# Substitutions in a minibinder against a DUF488 domain-containing protein

The binder covers a surface of the DUF488 domain-containing protein where short helices meet several loops. Aromatic and aliphatic side chains lie there alongside exposed backbone, with charged residues around them. The binder is a helical minibinder of 68 residues. Every structure and binding effect described here is a computational prediction, and none is a measurement.

Target sequence: MEIATIGFTRTSAESFFGRIAESGVAEVWDVRLKKSSQLAGFAKQGDLKYFLESLCGVSYVEVPELAPEAGLLKAYRAKSICWDDYQDAYLNLIRTRRVEQVLNAPLNGSGIALLCSEDTPGQCHRRLAAEYLQQHWKGVVVRHL

Starting binder sequence: GNYEDISEAEVEANPNSPAARRRAIYMYEDVARIVKRLLRRSSSRGKRRRRRELIAVAEMVVRPLRAQ

A model of the two together, with the target as the first chain:
């Protein structure tokens, strides 16, 4: 099973939807804390669901269990904590939520793509979530799109 | 401006800026451009109808952003 990651900042719609369509994933898992802003453009939750289904033939799934807590995200964006502290707190959060036990991979072994806004995965919770699930679910490979 | 020039964090910091609104408009117009290109290539009646519906939805969503 493959867990891909993707962001929509600093990319064209053609590249974004093209990478998803070519990836072979069955589902896009939206792991954002805030996903309904009209300023997100095509990534606004309801519109994104429609475009993913229509352009790529993939399902859109909200996964709030993998979203950061608002206070944690706010502290990181305000630079009150560094990335390492954010990473440790986020990993503790999803471990406490037992996400590897409460979330279910697609039944047919199809891949998923974790979606957030950032242009690169390096300092993004989507990478942390992908690596966490890889450590707990058998046979997972991670690919950043 | 190019919507590639501002980040989500920049949009959140100044949501009332013309740049934030332009970014959202460009993102929807970008979807419409993809669908129009796919429509020109398609010979299937069902696929062309679906793609015309996508273009119409993308253009309809943009109208409120332009009026603000």
């Amino acid at each position: 099973m493959e867990i891909a990651t993707i962001g929509f900042t600093r990319t064209s719609a053609e590249s974004f939807f093209g990478r998803i369509a070519e990836s072979g994933v069955a589902e896009v898992w939206d792991v954002r804390l805030k996903k309904s802003s009209q300023l997100a453009g095509f990534a606004k939750q309801g519109d994104l669901k429609y475009f993913l289904e229509s352009l790529c033939g993939v399902s859109y799934v909200e996964v709030p269990e993998l979203a950061p807590e608002a206070g944690l995200l706010k502290a990181y964006r305000a630079k009150s904590i560094c990335w390492d502290d954010y990473q440790d707190a986020y990993l503790n959060l999803i471990r406490t939520r037992r996400v590897e036990q409460v979330l279910n991979a697609p039944l047919n072994g199809s891949g998923i793509a974790l979606l957030c806004s950032e242009d690169t995965p390096g300092q993004c919770h989507r990478r942390l979530a992908a690596e966490y699930l890889q450590q707990h679910w058998k046979g997972v490979v991670v690919r950043h799109l | 401006g190019n919507y590639e020039d501002i980040s989500e964090a920049e949009v959140e910091a100044n949501p009332n800026s013309p740049a934030a609104r332009r970014r959202a408009i460009y993102m929807y117009e970008d979807v419409a451009r993809i669908v129009k290109r796919l429509l020109r290539r398609s010979s299937s009646r069902g696929k062309r109808r679906r793609r015309r519906e996508l273009i119409a939805v993308a253009e309809m969503v943009v109208r409120p952003l332009r009026a603000q």

Each trial makes one substitution in the baseline, which is the best design so far.

## Trial 1: glutamate in place of Leu54

Glutamate in place of Leu54, on the binder's third helix, leaves predicted binding about as it is. The leucine rests against target Tyr50, Phe51, Ser54 and Leu55. Glutamate loses Phe51, as does binder Tyr28, but it keeps the other neighbours and adds a hydrogen bond to target Ser54. The polar gain may offset the lost packing. The baseline keeps leucine.

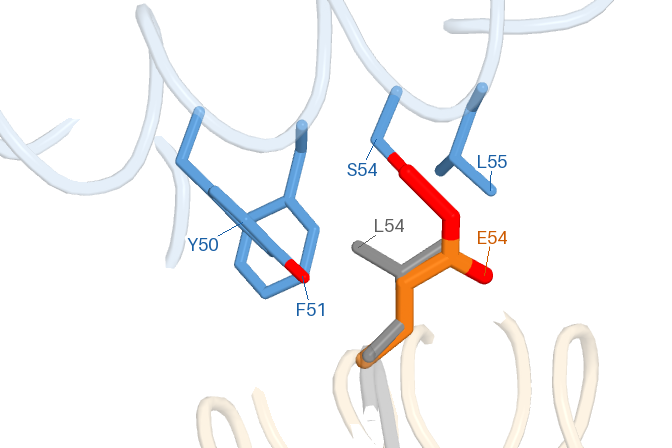
Glutamate (orange) in place of binder Leu54 (gray), with target Tyr50, Phe51, Ser54 and Leu55 in blue. These views use one predicted model apiece and draw its polar contacts as dashes; a bond that most other predictions lack is treated as absent in the text.

## Trial 2: serine in place of Asp5

Swap in serine for Asp5 and the binder is expected to bind much like the baseline. Either side chain, in the binder's opening loop, only grazes target Arg10, which may be why removing the charge matters little here. Elsewhere, binder Tyr3 loses a hydrogen bond to the target backbone, while binder Tyr28 gains one to target Gln38. Aspartate stays.

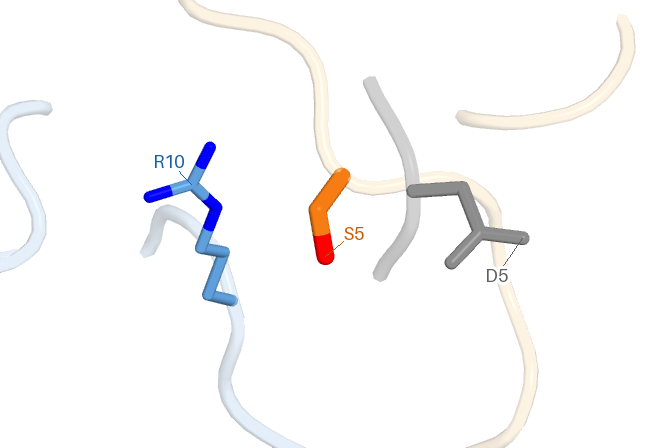
Serine in place of binder Asp5, with target Arg10.

## Trial 3: tyrosine in place of Ile34

The variant with tyrosine in place of Ile34 gains a great deal of predicted affinity. Both residues lie against target Ala13 and Glu14 from the binder's second helix, so their partners alone do not explain the gain. The broad ring may cover this end of the target helix more fully than isoleucine can.

Contacts also change farther away. Binder Asp5 forms a salt bridge with target Arg10 and binder Ala9 meets target Arg77, while binder Tyr3 loses some of its hold. The Tyr34 variant becomes the baseline.

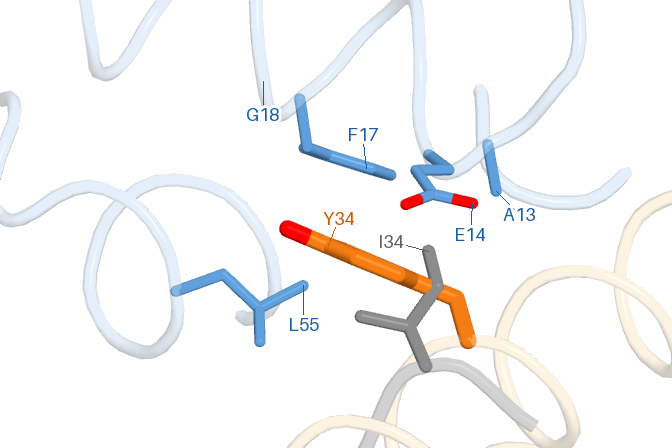
Tyrosine in place of binder Ile34, with target Ala13, Glu14, Phe17, Gly18 and Leu55.

## Trial 4: methionine in place of Val35

When methionine replaces Val35 in the baseline, modelled binding declines sharply. This second-helix position touches target Leu55 before and after, and the only addition is binder Asp30 against target Ser12. The contacts do not account for the drop, though a long, flexible side chain may fit poorly where compact valine sits. Valine is retained.

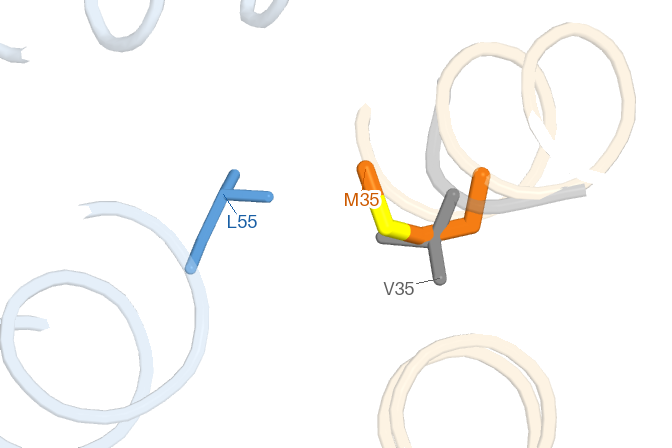
Methionine in place of binder Val35, with target Leu55.

## Trial 5: tyrosine in place of Leu65

Relative to the baseline, tyrosine in place of Leu65 greatly lowers predicted affinity. Near the end of the binder's third helix, leucine leans on target Gln38, whereas tyrosine finds no lasting partner. Binder Asp5 also loses its salt bridge to target Arg10, and binder Glu8 leaves target Phe8, although binder Tyr34 picks up target Phe17 and Leu55. Accommodating the ring may disturb distant parts of the interface. Leucine stays.

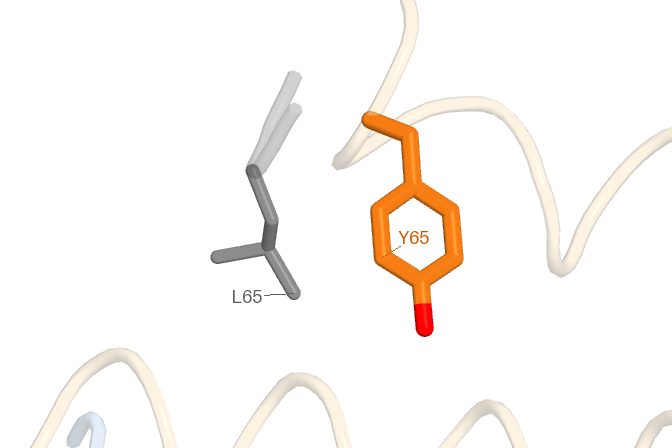
Tyrosine in place of binder Leu65, with the old binder laid onto the new pose and no target residue close enough to draw.

## Trial 6: phenylalanine in place of Leu65

Phenylalanine in place of Leu65 greatly weakens computed binding. Like tyrosine, it gives up target Gln38 without settling against anything else, and the same binder contacts with target Arg10 and Phe8 disappear. Since phenylalanine has no hydroxyl, the shared problem is probably the size or shape of the ring. The baseline is unchanged.

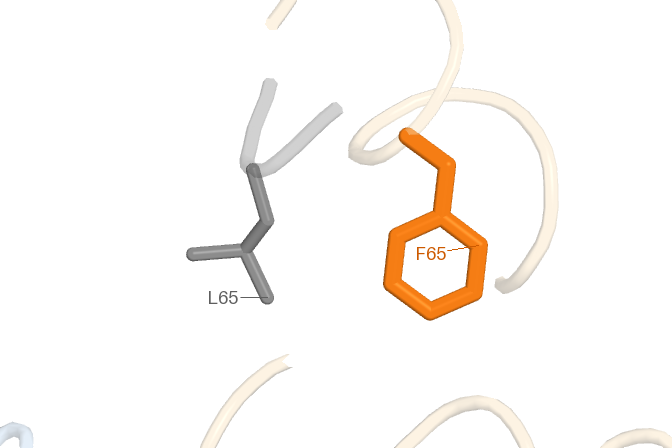
Phenylalanine in place of binder Leu65, with the old binder overlaid on the new pose and no target residue near enough to show.

## Trial 7: leucine in place of Asp30

Swap in leucine for Asp30 and the prediction is a much weaker binder. The aspartate, on the second helix, touches target Ala13 and hydrogen-bonds to its backbone. The leucine variant cannot be placed reliably on the target, so its contacts are unknown. A leucine side chain cannot form that bond, and it may leave a polar backbone group covered but unpaired. Aspartate is kept.

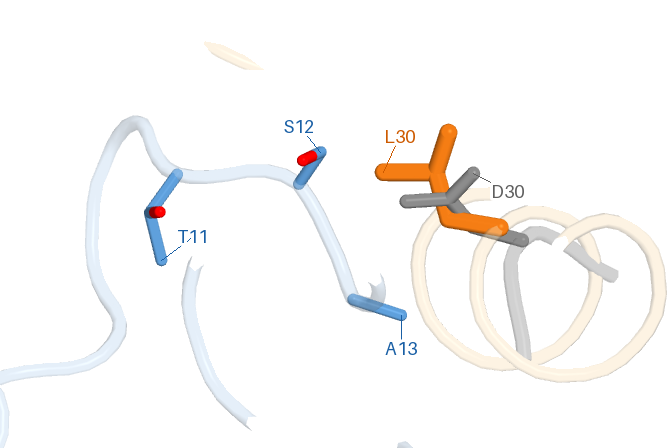
Leucine in place of binder Asp30, laid onto the earlier design's pose, with target Thr11, Ser12 and Ala13.

## Trial 8: phenylalanine in place of Ala58

The variant with phenylalanine in place of Ala58 loses predicted affinity. From the third helix, alanine only brushes target Phe51, and the much larger ring makes no persistent target contact. The binder shifts: its Tyr34 trades target Ala13 for Phe17 and Leu55, and its Val35 comes off target Leu55. The added bulk seems to displace the binder instead of filling a gap. Alanine remains.

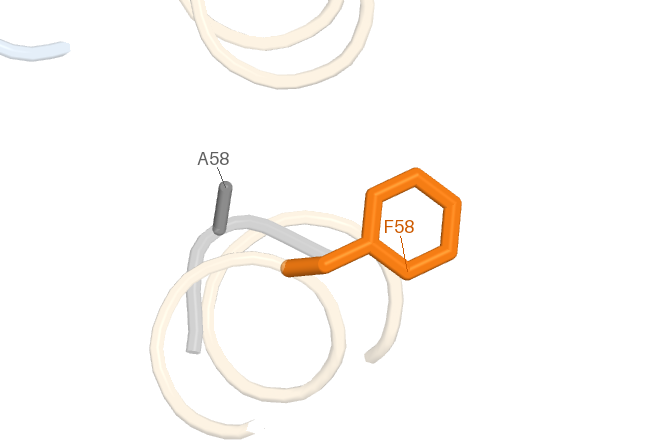
Phenylalanine in place of binder Ala58, with the old binder laid onto the new pose and no target residue within drawing range.

## Trial 9: phenylalanine in place of Val31

When phenylalanine replaces Val31 in the baseline, predicted binding improves. Valine, on the second helix, reaches target Phe42 and Phe51. Phenylalanine keeps both and extends to target Ala13, Phe17 and Leu55. The ring likely fills an aromatic, hydrophobic hollow that valine leaves partly empty.

Binder Leu65 loses target Gln38 here too, which suggests that losing this contact is not by itself what hurts the aromatic variants at position 65. Phe31 joins Tyr34 in the baseline.

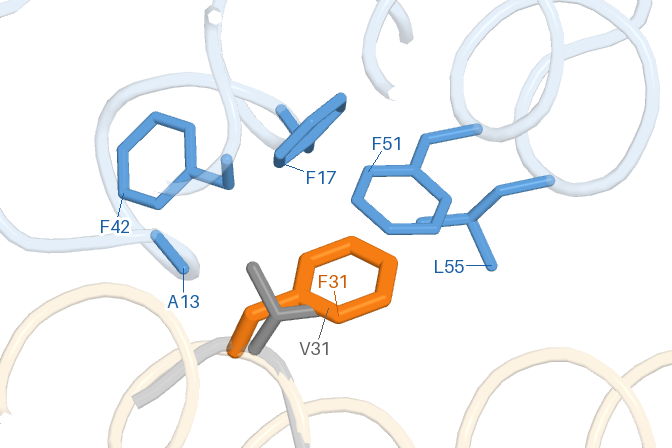
Phenylalanine in place of binder Val31, with target Ala13, Phe17, Phe42, Phe51 and Leu55.

## Trial 10: leucine in place of Met27

Against the new baseline, leucine in place of Met27 lowers modelled affinity. Methionine runs from the second helix along target Ala40, Gly41 and Phe42. Leucine no longer reaches Ala40, and neighbouring binder Tyr28 loses target Phe51. Both side chains are hydrophobic, so the difference is probably shape, with the unbranched methionine following this stretch more closely. Methionine stays.

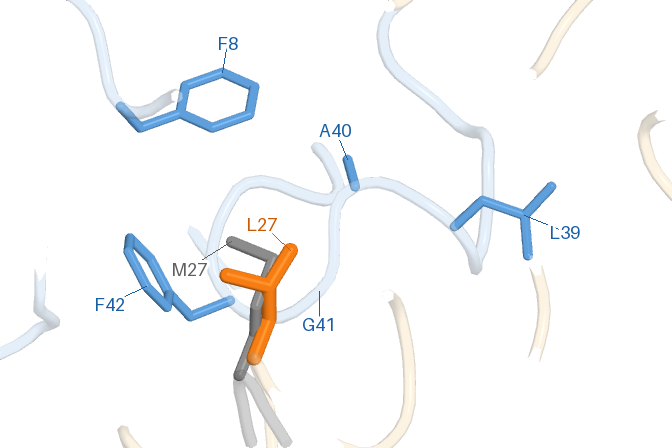
Leucine in place of binder Met27, with target Phe8, Leu39, Ala40, Gly41 and Phe42.

## Trial 11: glutamate in place of Asp30

Glutamate in place of Asp30 weakens predicted binding. It keeps the hydrogen bond to the backbone of target Ala13 and adds packing against target Ser12 and Ala13, so the local contacts do not explain the loss. Farther off, the salt bridge from binder Asp5 to target Arg10 breaks, and binder Glu8 leaves target Arg77. Together with the leucine result, this suggests that the position needs both a hydrogen-bond acceptor and a short reach. The baseline keeps aspartate.

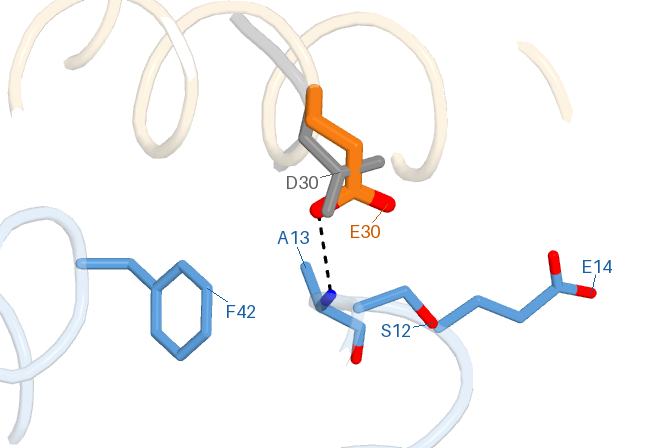
Glutamate in place of binder Asp30, with target Ser12, Ala13, Glu14 and Phe42.

## Trial 12: arginine in place of Val61

Swap in arginine for Val61 and the binder is predicted to bind more strongly. Valine, on the third helix, scarcely reaches target Asp47, while arginine lies against it and forms a salt bridge. This pairing apparently outweighs both the nearby positive charge of target Lys44 and the packing that binder Tyr28 loses against target Asp47 and Phe51. Arg61 is carried forward with Phe31 and Tyr34.

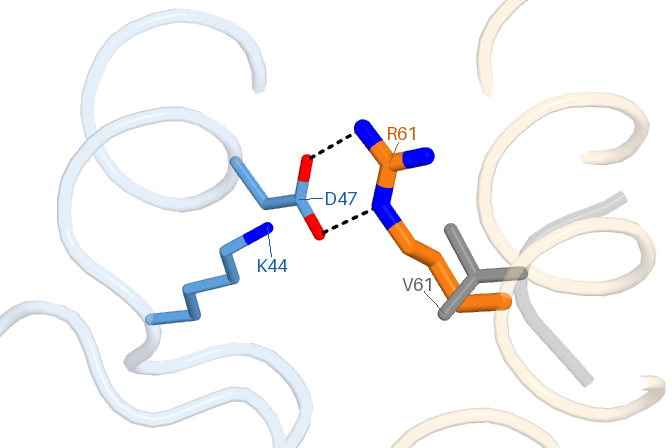
Arginine in place of binder Val61, with target Lys44 and Asp47.

## Trial 13: tyrosine in place of Met27

The variant with tyrosine in place of Met27 loses computed affinity. In this baseline, methionine touches target Phe8, Ala40, Gly41 and Phe42. Tyrosine holds only Gly41 and Phe42, and binder Arg23 loses its hydrogen bond to the backbone of target Leu39. A rigid ring, like branched leucine, seems unable to follow the path that methionine takes. Met27 is retained.

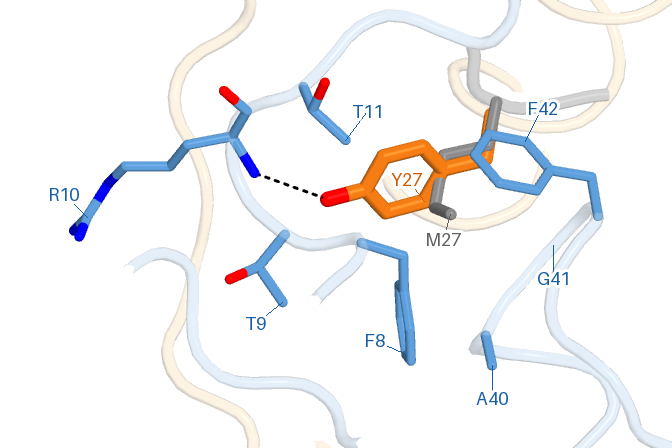
Tyrosine in place of binder Met27, with target residues including Phe8, Ala40, Gly41 and Phe42.

## Trial 14: alanine in place of Tyr28

When alanine replaces Tyr28 in the baseline, expected binding declines. This second-helix tyrosine covers target Gly41 and Phe42, and hydrogen-bonds to the Gly41 backbone and to target Asp47. Alanine has only a glancing contact with Gly41. Binder Arg23 also loses its bond to target Leu39, and binder Arg61 its packing against Asp47. Tyrosine thus appears to support its neighbours as well as making its own contacts, and it stays.

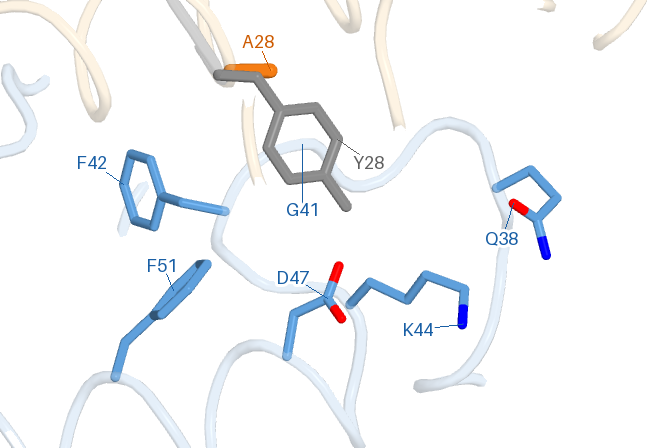
Alanine in place of binder Tyr28, with target residues including Gly41, Phe42, Asp47 and Phe51.

## Trial 15: arginine in place of Leu54

Compared with the baseline, arginine in place of Leu54 lowers predicted affinity by a wide margin. It keeps target Tyr50, Phe51 and Ser54 and hydrogen-bonds to the serine, but loses target Leu55. Glutamate is tolerated here in trial 1, so simply carrying a charge is an unlikely cause. Arginine's length, its positive sign or the lost Leu55 contact may matter, though the two trials use different baselines. Leucine remains.

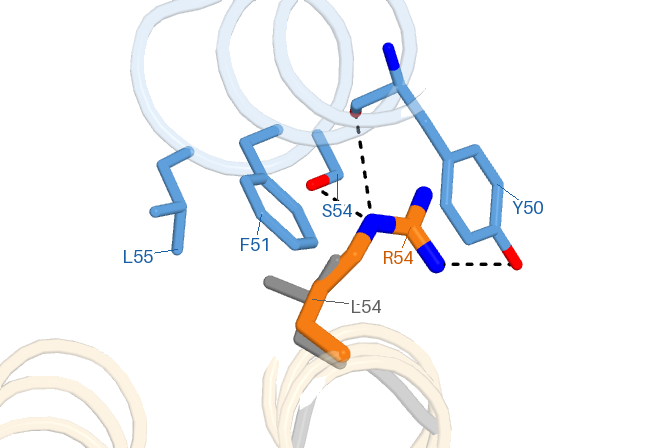
Arginine in place of binder Leu54, with target Tyr50, Phe51, Ser54 and Leu55.

## Trial 16: arginine in place of Tyr34

Arginine in place of Tyr34 weakens modelled binding. It stays against target Glu14 but forms no salt bridge with it, and it loses target Ala13. Added packing by binder Tyr28, Asp30 and Leu38 does not make up the difference. The comparison with both isoleucine and arginine suggests that this patch prefers a broad, flat side chain. Tyrosine is kept.

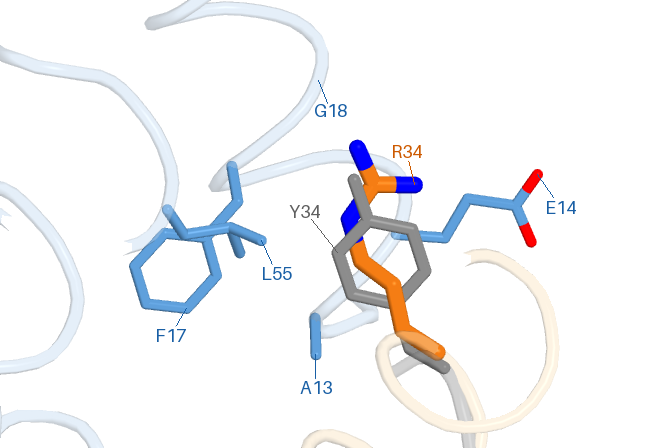
Arginine in place of binder Tyr34, with target Ala13, Glu14, Phe17, Gly18 and Leu55.

## The final design and what the target favors

The best design carries phenylalanine in place of Val31, tyrosine in place of Ile34 and arginine in place of Val61. It is predicted to bind far better than the starting binder, and its interface is modelled with confidence.

Final binder sequence: GNYEDISEAEVEANPNSPAARRRAIYMYEDFARYVKRLLRRSSSRGKRRRRRELIAVAEMRVRPLRAQ

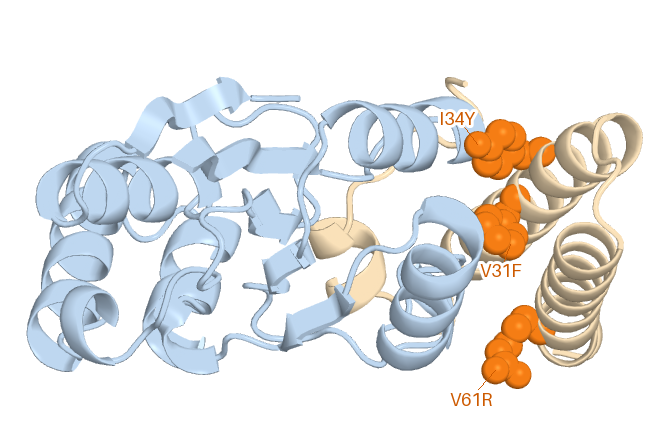
The final complex, with the target in pale blue, the binder in pale orange and the side chains that differ from the start as orange spheres.

The predictions favor an interface built around the binder's second helix. Phenylalanine suits position 31, among target Phe17, Phe42 and Phe51, and tyrosine suits position 34, over target Ala13 and Glu14. Along the target's Gly41 loop, they favor flexible methionine at binder position 27 and a tyrosine that both packs and hydrogen-bonds at 28. Short aspartate is preferred at 30, facing the backbone of target Ala13, and compact valine at 35.

On the binder's third helix, the predictions favor arginine at 61, paired with target Asp47. Leucine suits position 54, although glutamate does about as well in the starting design.

The binder substitutions with the largest predicted penalties are leucine at 30, methionine at 35, arginine at 54, and tyrosine or phenylalanine at 65. The predictions also disfavor leucine or tyrosine at 27, alanine at 28, glutamate at 30, arginine at 34 and phenylalanine at 58. On this surface, a larger side chain appears to help only where the target offers a matching shape or charge.